Designing a minibinder for secondary thiamine-phosphate synthase enzyme

The target is secondary thiamine-phosphate synthase enzyme, or possibly one domain of it.

Target sequence: MLFRKELTFPTDRREDLVDITAEINAVISESGMDSGVCNIYVPHATSGVVVNENDDPNIIEDVLGTLRKMAPRGSFLHDRIDGNGDAHVKSAIVGPSESIPFENRRLLLGTWQSVMLCEFDGPKYGRKVIVTLFTG

Starting binder sequence: GLEADERLFRKLMARLVELRKEIKALEAAGPGAEAEKDRVKAESKVVNNKARRTQLRIEAYREAQ

Predicted structure:
């Protein structure tokens, strides 16, 4: 069986990691499925999704700070036609999707794991996140 | 202002350190402590959200200077 829902999130800063775990668990609840695999796909070339810690705000700054060192703003050929070449590279590094098992109507996340939407080219009125649930 | 938010941030981070220790102790205690771990984790998320907002305010003050 398959259940799919599109979520939309505003982003308020050029770069941020936004915790979307609660919203994904709400999709699982809405589906009525007890267990399966959750696919999370971000259909944006300047955004992404990661599973990492959101129990220390310094993790977000460490991730973003490291990505800025790897892909400095203003350093890319794409900047000749659009001033966001760094956002595209950061998106390519982190990737647009995650697959996470769920059980007991919740994502099977470890104690220190959260699902975070990556913004690299904000602010945006609505970043799309496509949640697809598969059960047998 | 900046100084007040810096003090607040330090307090919130100290609280996060203590909550992290408590969560780890509850994990080591095993399945009988799961409900208490969930409750402490929920408190930790509230404190973390406040710490993040405070951190962003501090960054904004420093950029304005």
């Amino acid at each position: 069986m398959l259940f799919r829902k599109e979520l939309t999130f505003p982003t308020d800063r050029r770069e941020d990691l936004v915790d979307i775990t609660a919203e994904i668990n709400a999709v699982i609840s809405e589906s009525g499925m007890d267990s399966g695999v959750c696919n999370i796909y971000v259909p944006h070339a300047t955004s992404g999704v990661v599973v990492n810690e959101n129990d220390d705000p310094n993790i977000i700054e460490d991730v973003l700070g490291t990505l800025r060192k790897m892909a400095p703003r203003g350093s890319f050929l794409h900047d000749r036609i659009d001033g966001n070449g760094d956002a595209h590279v950061k998106s390519a590094i982190v990737g647009p999707s995650e697959s996470i098992p769920f059980e007991n109507r919740r994502l099977l996340l470890g104690t220190w794991q959260s699902v975070m939407l990556c913004e690299f080219d904000g602010p945006k009125y609505g970043r799309k996140v496509i949640v697809t649930l598969f059960t047998g | 202002g900046l100084e007040a938010d810096e003090r607040l941030f330090r307090k919130l981070m100290a609280r996060l350190v203590e909550l992290r220790k408590e969560i780890k102790a509850l994990e080591a205690a095993g399945p009988g402590a799961e409900a208490e771990k969930d409750r402490v984790k929920a408190e930790s998320k509230v404190v973390n959200n406040k710490a993040r907002r405070t951190q962003l305010r501090i960054e904004a003050y420093r950029e304005a200077q």

Nothing here has been measured: all structures and binding effects are computed predictions.

What happens to affinity when Lys37→Phe and Ser44→Asn enter the binder's second helix? Predicted affinity holds about steady. Phe37 rests against the target's Thr111, which the lysine only grazed, and Asn44 adds a hydrogen bond to target Asp55. However, binder Lys45 loses its links to target Asn54, Asp55 and Ser114, so gains and losses may cancel. The starting sequence remains the working design, the best so far.

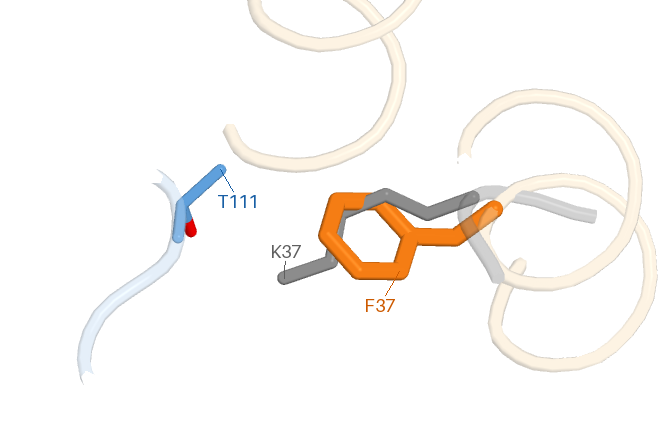
Lys37→Phe beside target Thr111, with the old side chain gray, the new one orange and target residues blue. Only one of the repeated predictions is pictured each time, with dashes for its possible hydrogen bonds; the text goes by what most predictions agree on, which may be fewer bonds.

If the working design acquires Lys11→Glu and Ala60→Asp, which way does binding move? Upward, the prediction says. Position 11, in the first helix, has no lasting target contact before or after. Ala60, late in the second helix, had none either, but Asp60 forms a salt bridge with the target's loop residue Arg13. That charge pairing is the likelier cause, though it is not tested alone. Both mutations are carried forward.

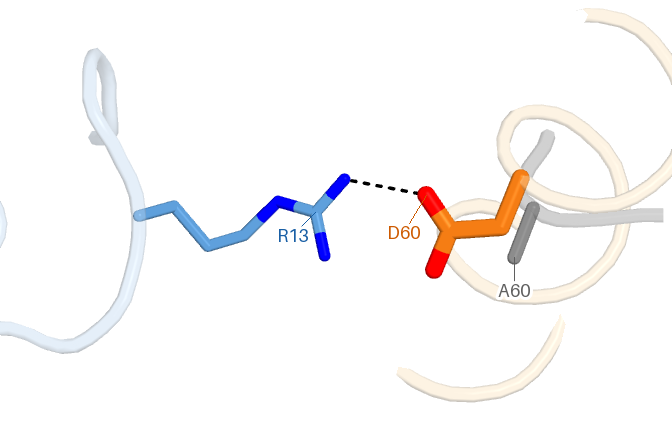
Ala60→Asp beside target Arg13.

Are Asp38→Glu and Arg52→Gln likely to make the binder stickier? No, it is predicted to be far less sticky. Position 38 gives up only a faint touch on target Arg106. Arg52, in the second helix, bridged the target's Asp16 and Glu61 while lying against Pro57 and Ile60; the shorter, neutral glutamine merely skims this area. Binder Gln55 also loses its contacts. Removing a positive charge from between acidic residues probably explains much of the drop.

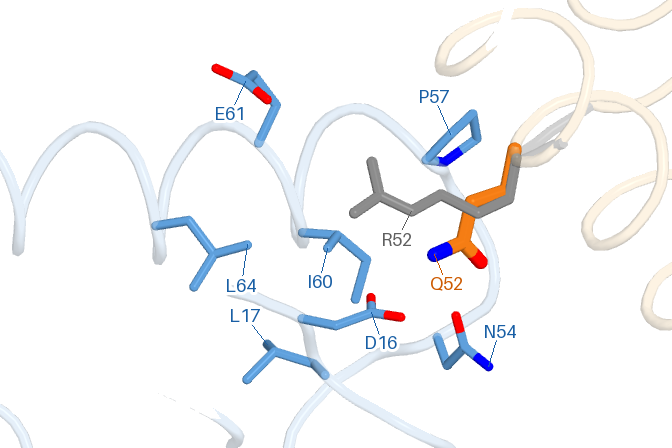
Arg52→Gln among target Asp16, Asn54, Pro57, Ile60 and Glu61.

Say we put Lys45→Asn and Glu59→Asp into the second helix: gain, loss or no real change? A large predicted loss. Asn45 still reaches the backbone of target Asn54, but trades the salt bridge with Asp55 for a hydrogen bond and lets go of Ser114. Asp59 keeps a negative charge near target Glu61. Despite some new contacts nearby, binder Arg52 and Gln55 slip off target Pro57. The acidic loop around Asp55 may need lysine's charge and reach.

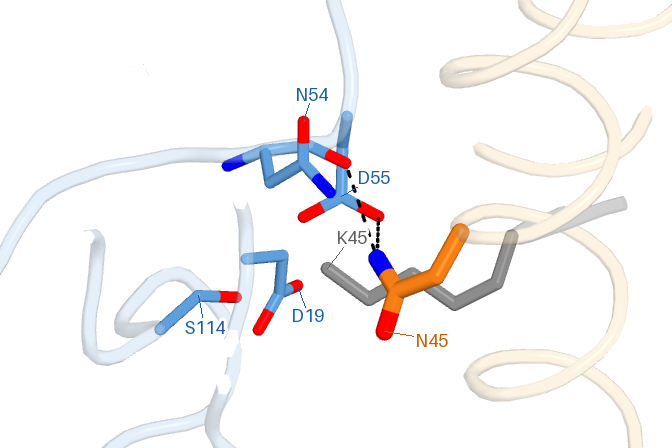
Lys45→Asn near target Asp19, Asn54, Asp55 and Ser114.

Would Lys37→Thr with Lys45→Tyr be a step backward? Yes, modelled binding worsens. Thr37 loses a marginal contact with target Thr111. Tyr45 only brushes target Asp19, abandoning the lysine's bonds to Asn54, Asp55 and Ser114. This again suggests that position 45 needs a flexible, positive side chain.

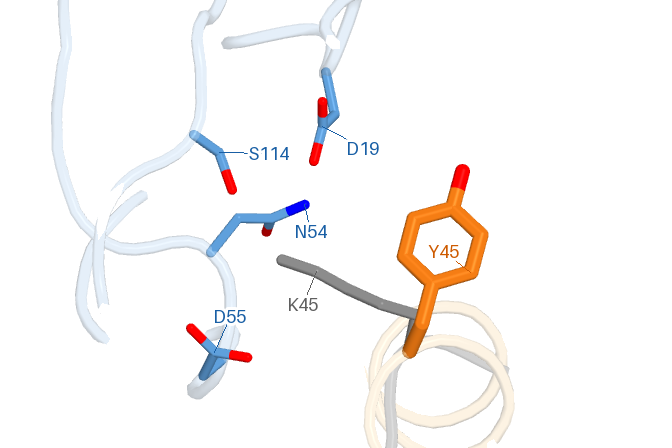
Lys45→Tyr near target Asp19, Asn54, Asp55 and Ser114.

How does affinity respond to Glu34→Pro and Asn48→Asp in the second helix? Predicted affinity falls sharply, and the mutant cannot be placed reliably on the target. Glu34 had no stable contact, but Asn48 hydrogen-bonded to target Asn54 and the backbone of Asp56 while touching Asp55. Aspartate would bring negative charge to that acidic loop and remove a hydrogen-bond donor, while proline could distort the helix. Either might be responsible.

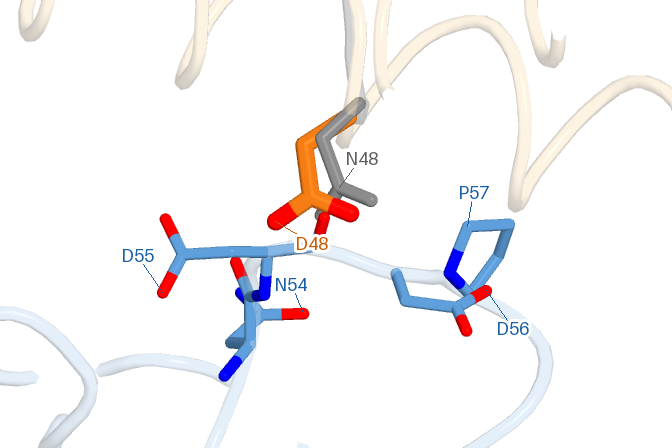
Asn48→Asp, laid onto the earlier design's pose, near target Asn54, Asp55, Asp56 and Pro57.

Suppose the working design takes on Lys24→Glu and Lys37→Phe: where does binding go? Up, according to the model. In the first helix, Lys24 lay against target Trp112, which Glu24 hardly reaches. Phe37 again settles on target Thr111, this time without Asn44 and with Lys45's bonds intact. The ring's added surface may help, but neither mutation is isolated, and the contacts show no benefit from Glu24. Both join the working design.

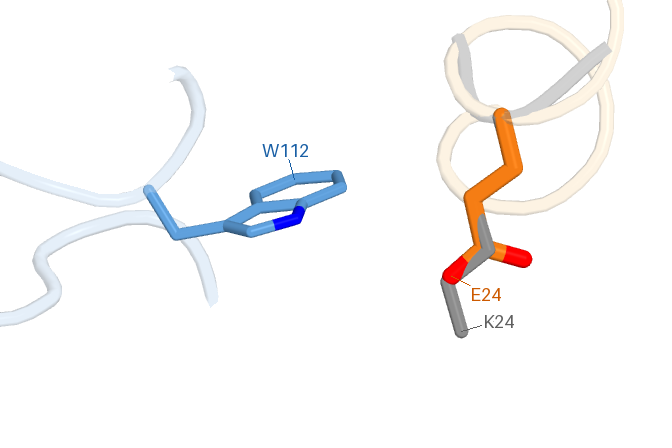
Lys24→Glu beside target Trp112.

Is Asn48→Tyr likely to tighten the binder's grip? No, a looser grip is expected. The ring spreads over the target from Asn54 to Pro57, but the asparagine's hydrogen bonds disappear. Binder Lys45 also loses target Ser114, and Ala51 loses Pro57. This loop seems to reward a small, well-placed amide more than broad coverage.

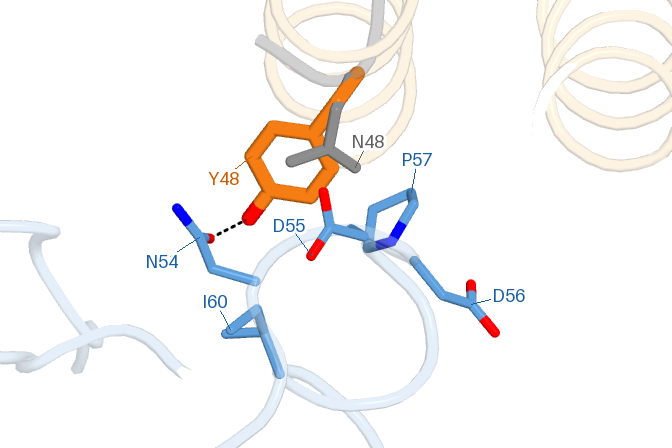
Asn48→Tyr against target Asn54, Asp55, Asp56 and Pro57.

With Ala51→Val and Leu56→Tyr in the second helix, does binding gain, lose or stay level? It loses heavily in the prediction. Val51 still touches target Pro57, and Tyr56 keeps the leucine's contact with Arg13 while adding a hydrogen bond to Asp16. Other contacts form too, yet binder Phe9 and Arg52 come off Pro57, and Asn48 loses the Asp56 backbone. The extra bulk may shift how the binder sits.

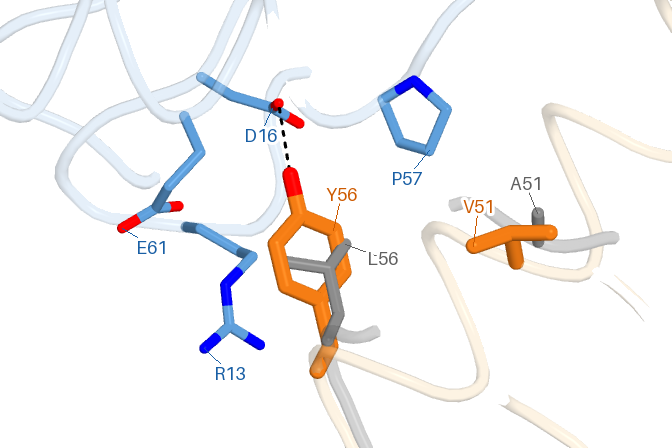
Leu56→Tyr and Ala51→Val near target Arg13, Asp16, Pro57 and Glu61.

Would Glu34→Gln set the binder back? No, in the model it is more like standing still. Neither side chain holds a contact with the target, so the charge at this second-helix position appears to matter little. The working design keeps Glu34.

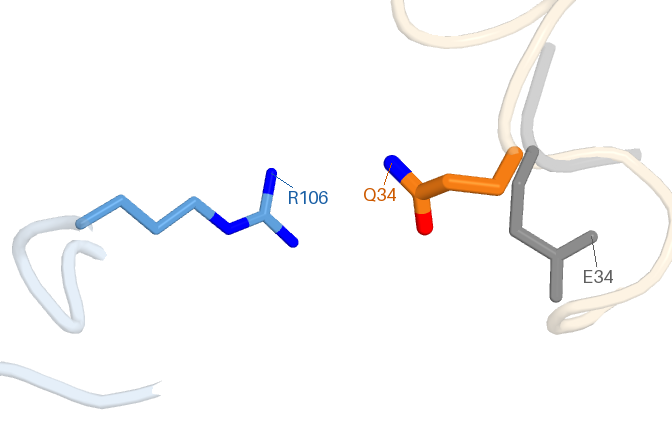
Glu34→Gln, shown with target Arg106.

What becomes of affinity when Leu16→Gln and Arg20→Gln enter the first helix? It is predicted to fall steeply. Leu16 only grazed target Asp55 and Pro57; now both glutamines hydrogen-bond to the Asp55 backbone. Gln20 still leans on target Trp112 but lacks the arginine's salt bridge with Glu53. Neutral bonds may be a poor substitute for that pairing, though losing the nonpolar leucine could also cost something.

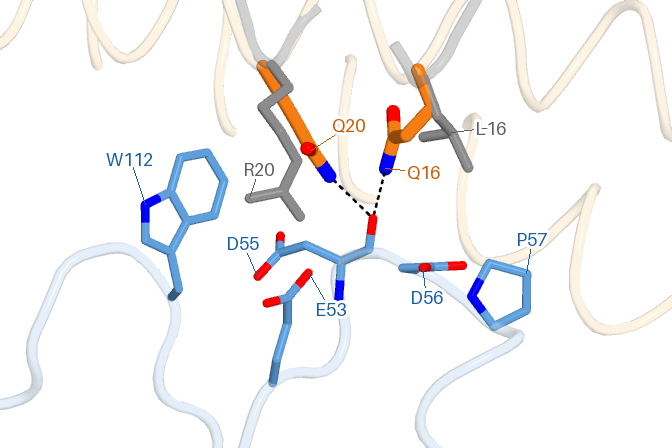
Arg20→Gln and Leu16→Gln near target Glu53, Asp55, Pro57 and Trp112.

If Ala51→Ile and Gln55→Phe are added to the second helix, which way does binding move? Far downward, most likely, and the model finds no convincing arrangement for the complex. Both original residues sat against target Pro57, with Gln55 also hydrogen-bonding to Asn58. Larger nonpolar side chains could crowd the proline, and phenylalanine cannot make that bond, but without a reliable structure this is conjecture.

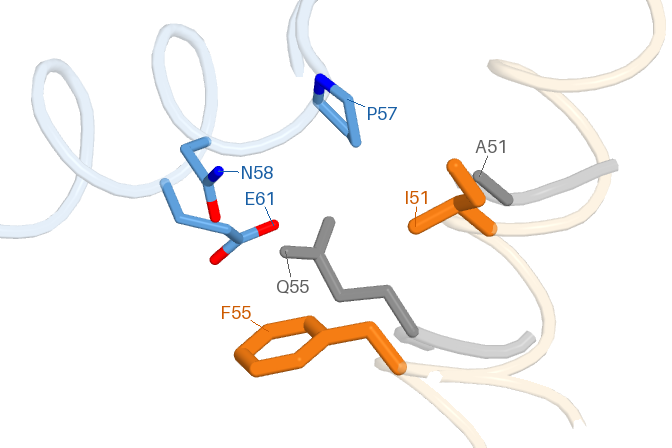
Gln55→Phe and Ala51→Ile with target Pro57, Asn58 and Glu61.

Is Glu59→Ile likely to make the binder stickier? Yes, stickier in the prediction. Glu59, late in the second helix, held its negative charge close to the target's Glu61. Isoleucine is uncharged and rests against that same residue, so the improvement plausibly comes from replacing repulsion with close packing. Ile59 enters the working design.

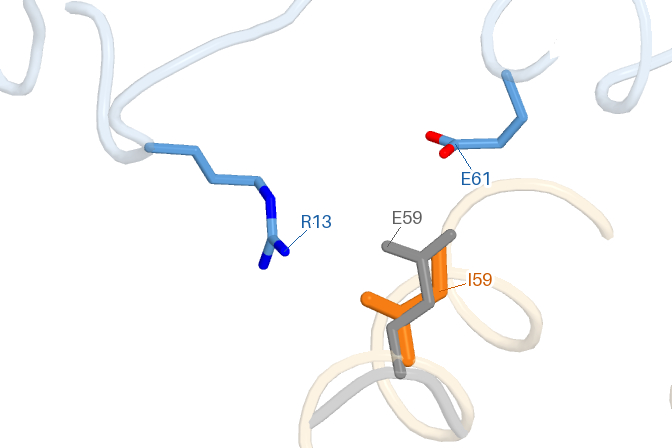
Glu59→Ile near target Arg13 and Glu61.

Say we engineer in Arg52→Ile and Leu56→Tyr: gain, loss or neither? A predicted loss. Ile52 preserves contact with target Pro57 and Ile60 but cannot form salt bridges with Asp16 and Glu61. Tyr56 and binder Arg53 both bond to Asp16 instead, while Gln55 leaves Pro57. As with the glutamine mutant, position 52 appears to need its charge as well as its nonpolar surface.

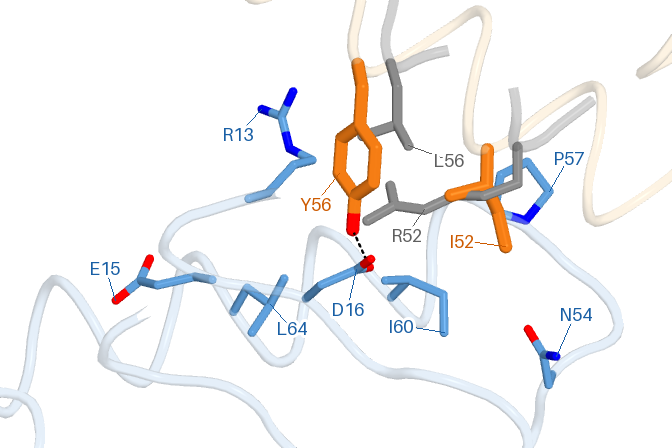
Arg52→Ile and Leu56→Tyr near target Arg13, Asp16, Pro57 and Ile60.

Would Phe9→Ala with Glu27→His, both in the first helix, be a step backward? Yes, computed binding worsens. Ala9 no longer reaches target Pro57, and His27 only skims Thr111, where the glutamate packed and hydrogen-bonded. Each mutation removes a contact, so their shares of the loss cannot be separated.

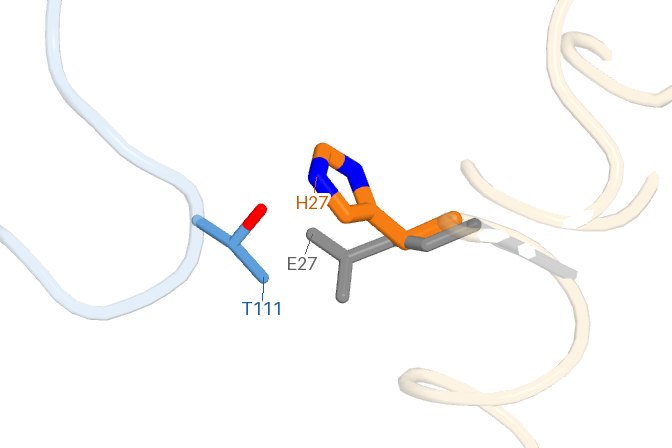
Glu27→His beside target Thr111.

What happens to affinity with Leu16→Arg and Asn48→Gln? Predicted affinity falls. Arg16 forms a salt bridge with target Asp55, as does binder Arg20, but binder Lys41 and Lys45 lose theirs to the same residue. The longer Gln48 keeps its bonds to target Asn54 and misses the Asp56 backbone. The added positive charge seems to displace existing partners of Asp55 rather than reinforce them.

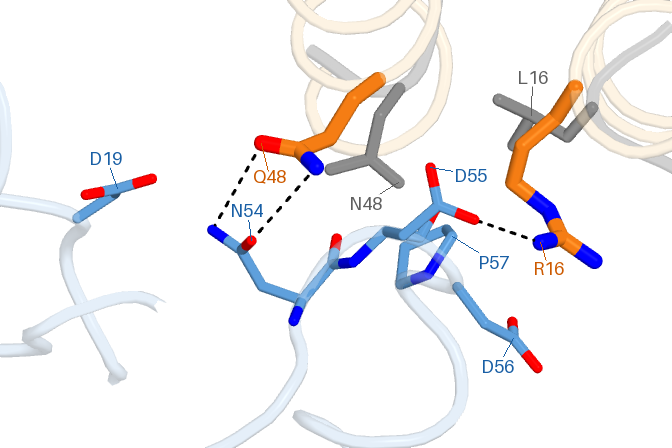
Asn48→Gln and Leu16→Arg near target Asn54, Asp55, Asp56 and Pro57.

Should the working design acquire Met13→Leu, where would binding go? Probably nowhere; the prediction stays about flat. From the first helix, leucine meets target Pro57 just as methionine does, suggesting that either medium-sized nonpolar side chain serves. Met13 stays.

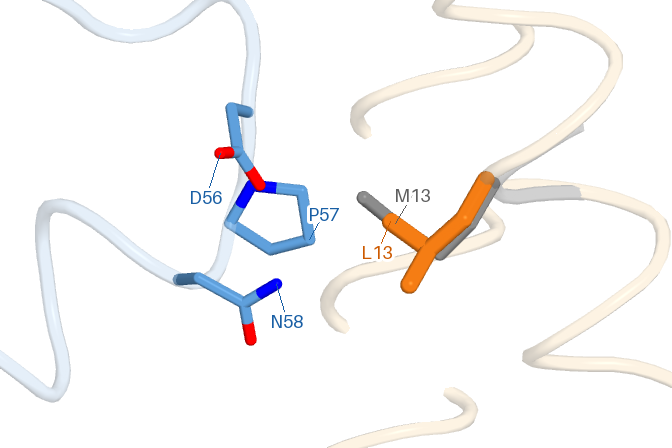
Met13→Leu near target Asp56, Pro57 and Asn58.

Are Glu27→Ala and Gln55→Ala likely to strengthen the binder's hold? No, a much weaker hold is predicted. Ala27 loses the hydrogen bond to target Thr111 and scarcely touches it. Ala55 reaches neither Pro57 nor Asn58, and binder Ile59 comes away from target Glu61. Shortening these side chains probably loosens the interface at both ends.

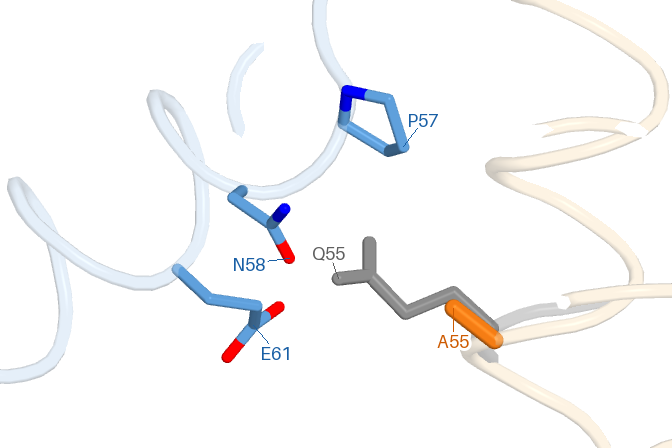
Gln55→Ala near target Pro57, Asn58 and Glu61.

Say we introduce Gln55→Arg and Leu56→Arg: gain, loss or no real change? A loss, as modelled. Arg55 keeps the hydrogen bond to target Asn58 but lies against Glu61 instead of Pro57, while Arg56 stays beside the like-charged target Arg13. Binder Arg52 gains hydrogen bonds but loses its salt bridge with Glu61; Ile59 also leaves Glu61, and Ala51 leaves Pro57. The new arginines may unsettle a patch that was already well matched.

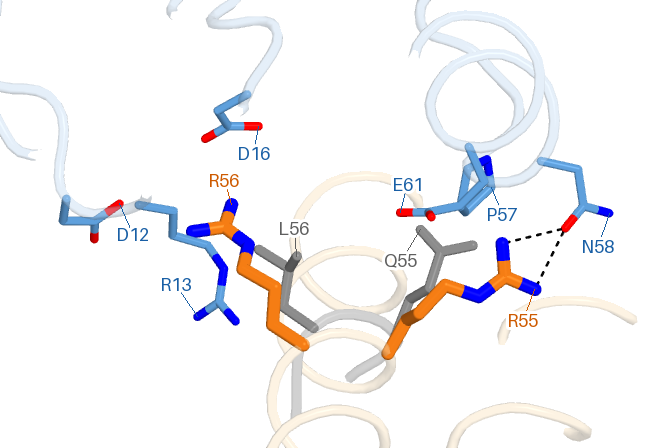
Gln55→Arg and Leu56→Arg near target Arg13, Pro57, Asn58 and Glu61.

The best design overall carries Lys11→Glu, Lys24→Glu, Lys37→Phe, Glu59→Ile and Ala60→Asp. It is predicted to bind far better than the start, with a confidently modelled interface.

Final binder sequence: GLEADERLFRELMARLVELRKEIEALEAAGPGAEAEFDRVKAESKVVNNKARRTQLRIIDYREAQ

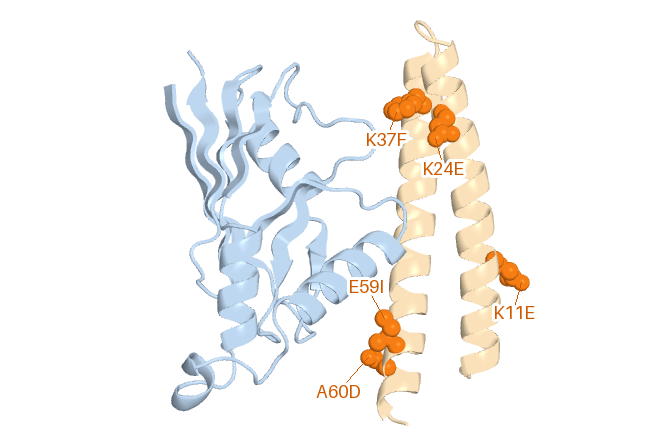
The final complex, with the target pale blue, the binder pale orange and side chains that differ from the start as orange spheres.

The predictions favor a binder that meets this target's acidic residues with long, positive side chains: Arg20 for the target's Glu53, Lys41 and Lys45 for its Asp55, and Arg52 for its Asp16 and Glu61. They also favor well-fitted polar groups, with Asn48 on the target's Asn54 to Asp56 loop, Gln55 on its Asn58 and Glu27 on its Thr111. Nonpolar binder residues complete the fit: Phe9, Met13 or Leu13, and a small Ala51 surround target Pro57, while Ile23 meets Trp112 and Phe37 meets Thr111. Late in the second helix, the favored arrangement is an uncharged Ile59 against target Glu61, with Leu56 and a negative Asp60 beside target Arg13.

The predictions argue against acids facing acids, bulk at binder positions 48 and 51, shortening residues that hydrogen-bond, and extra arginines that disturb existing salt bridges. Many of these lessons come from paired mutations and remain inferences, but added contacts repeatedly bring no predicted gain when established ones are lost.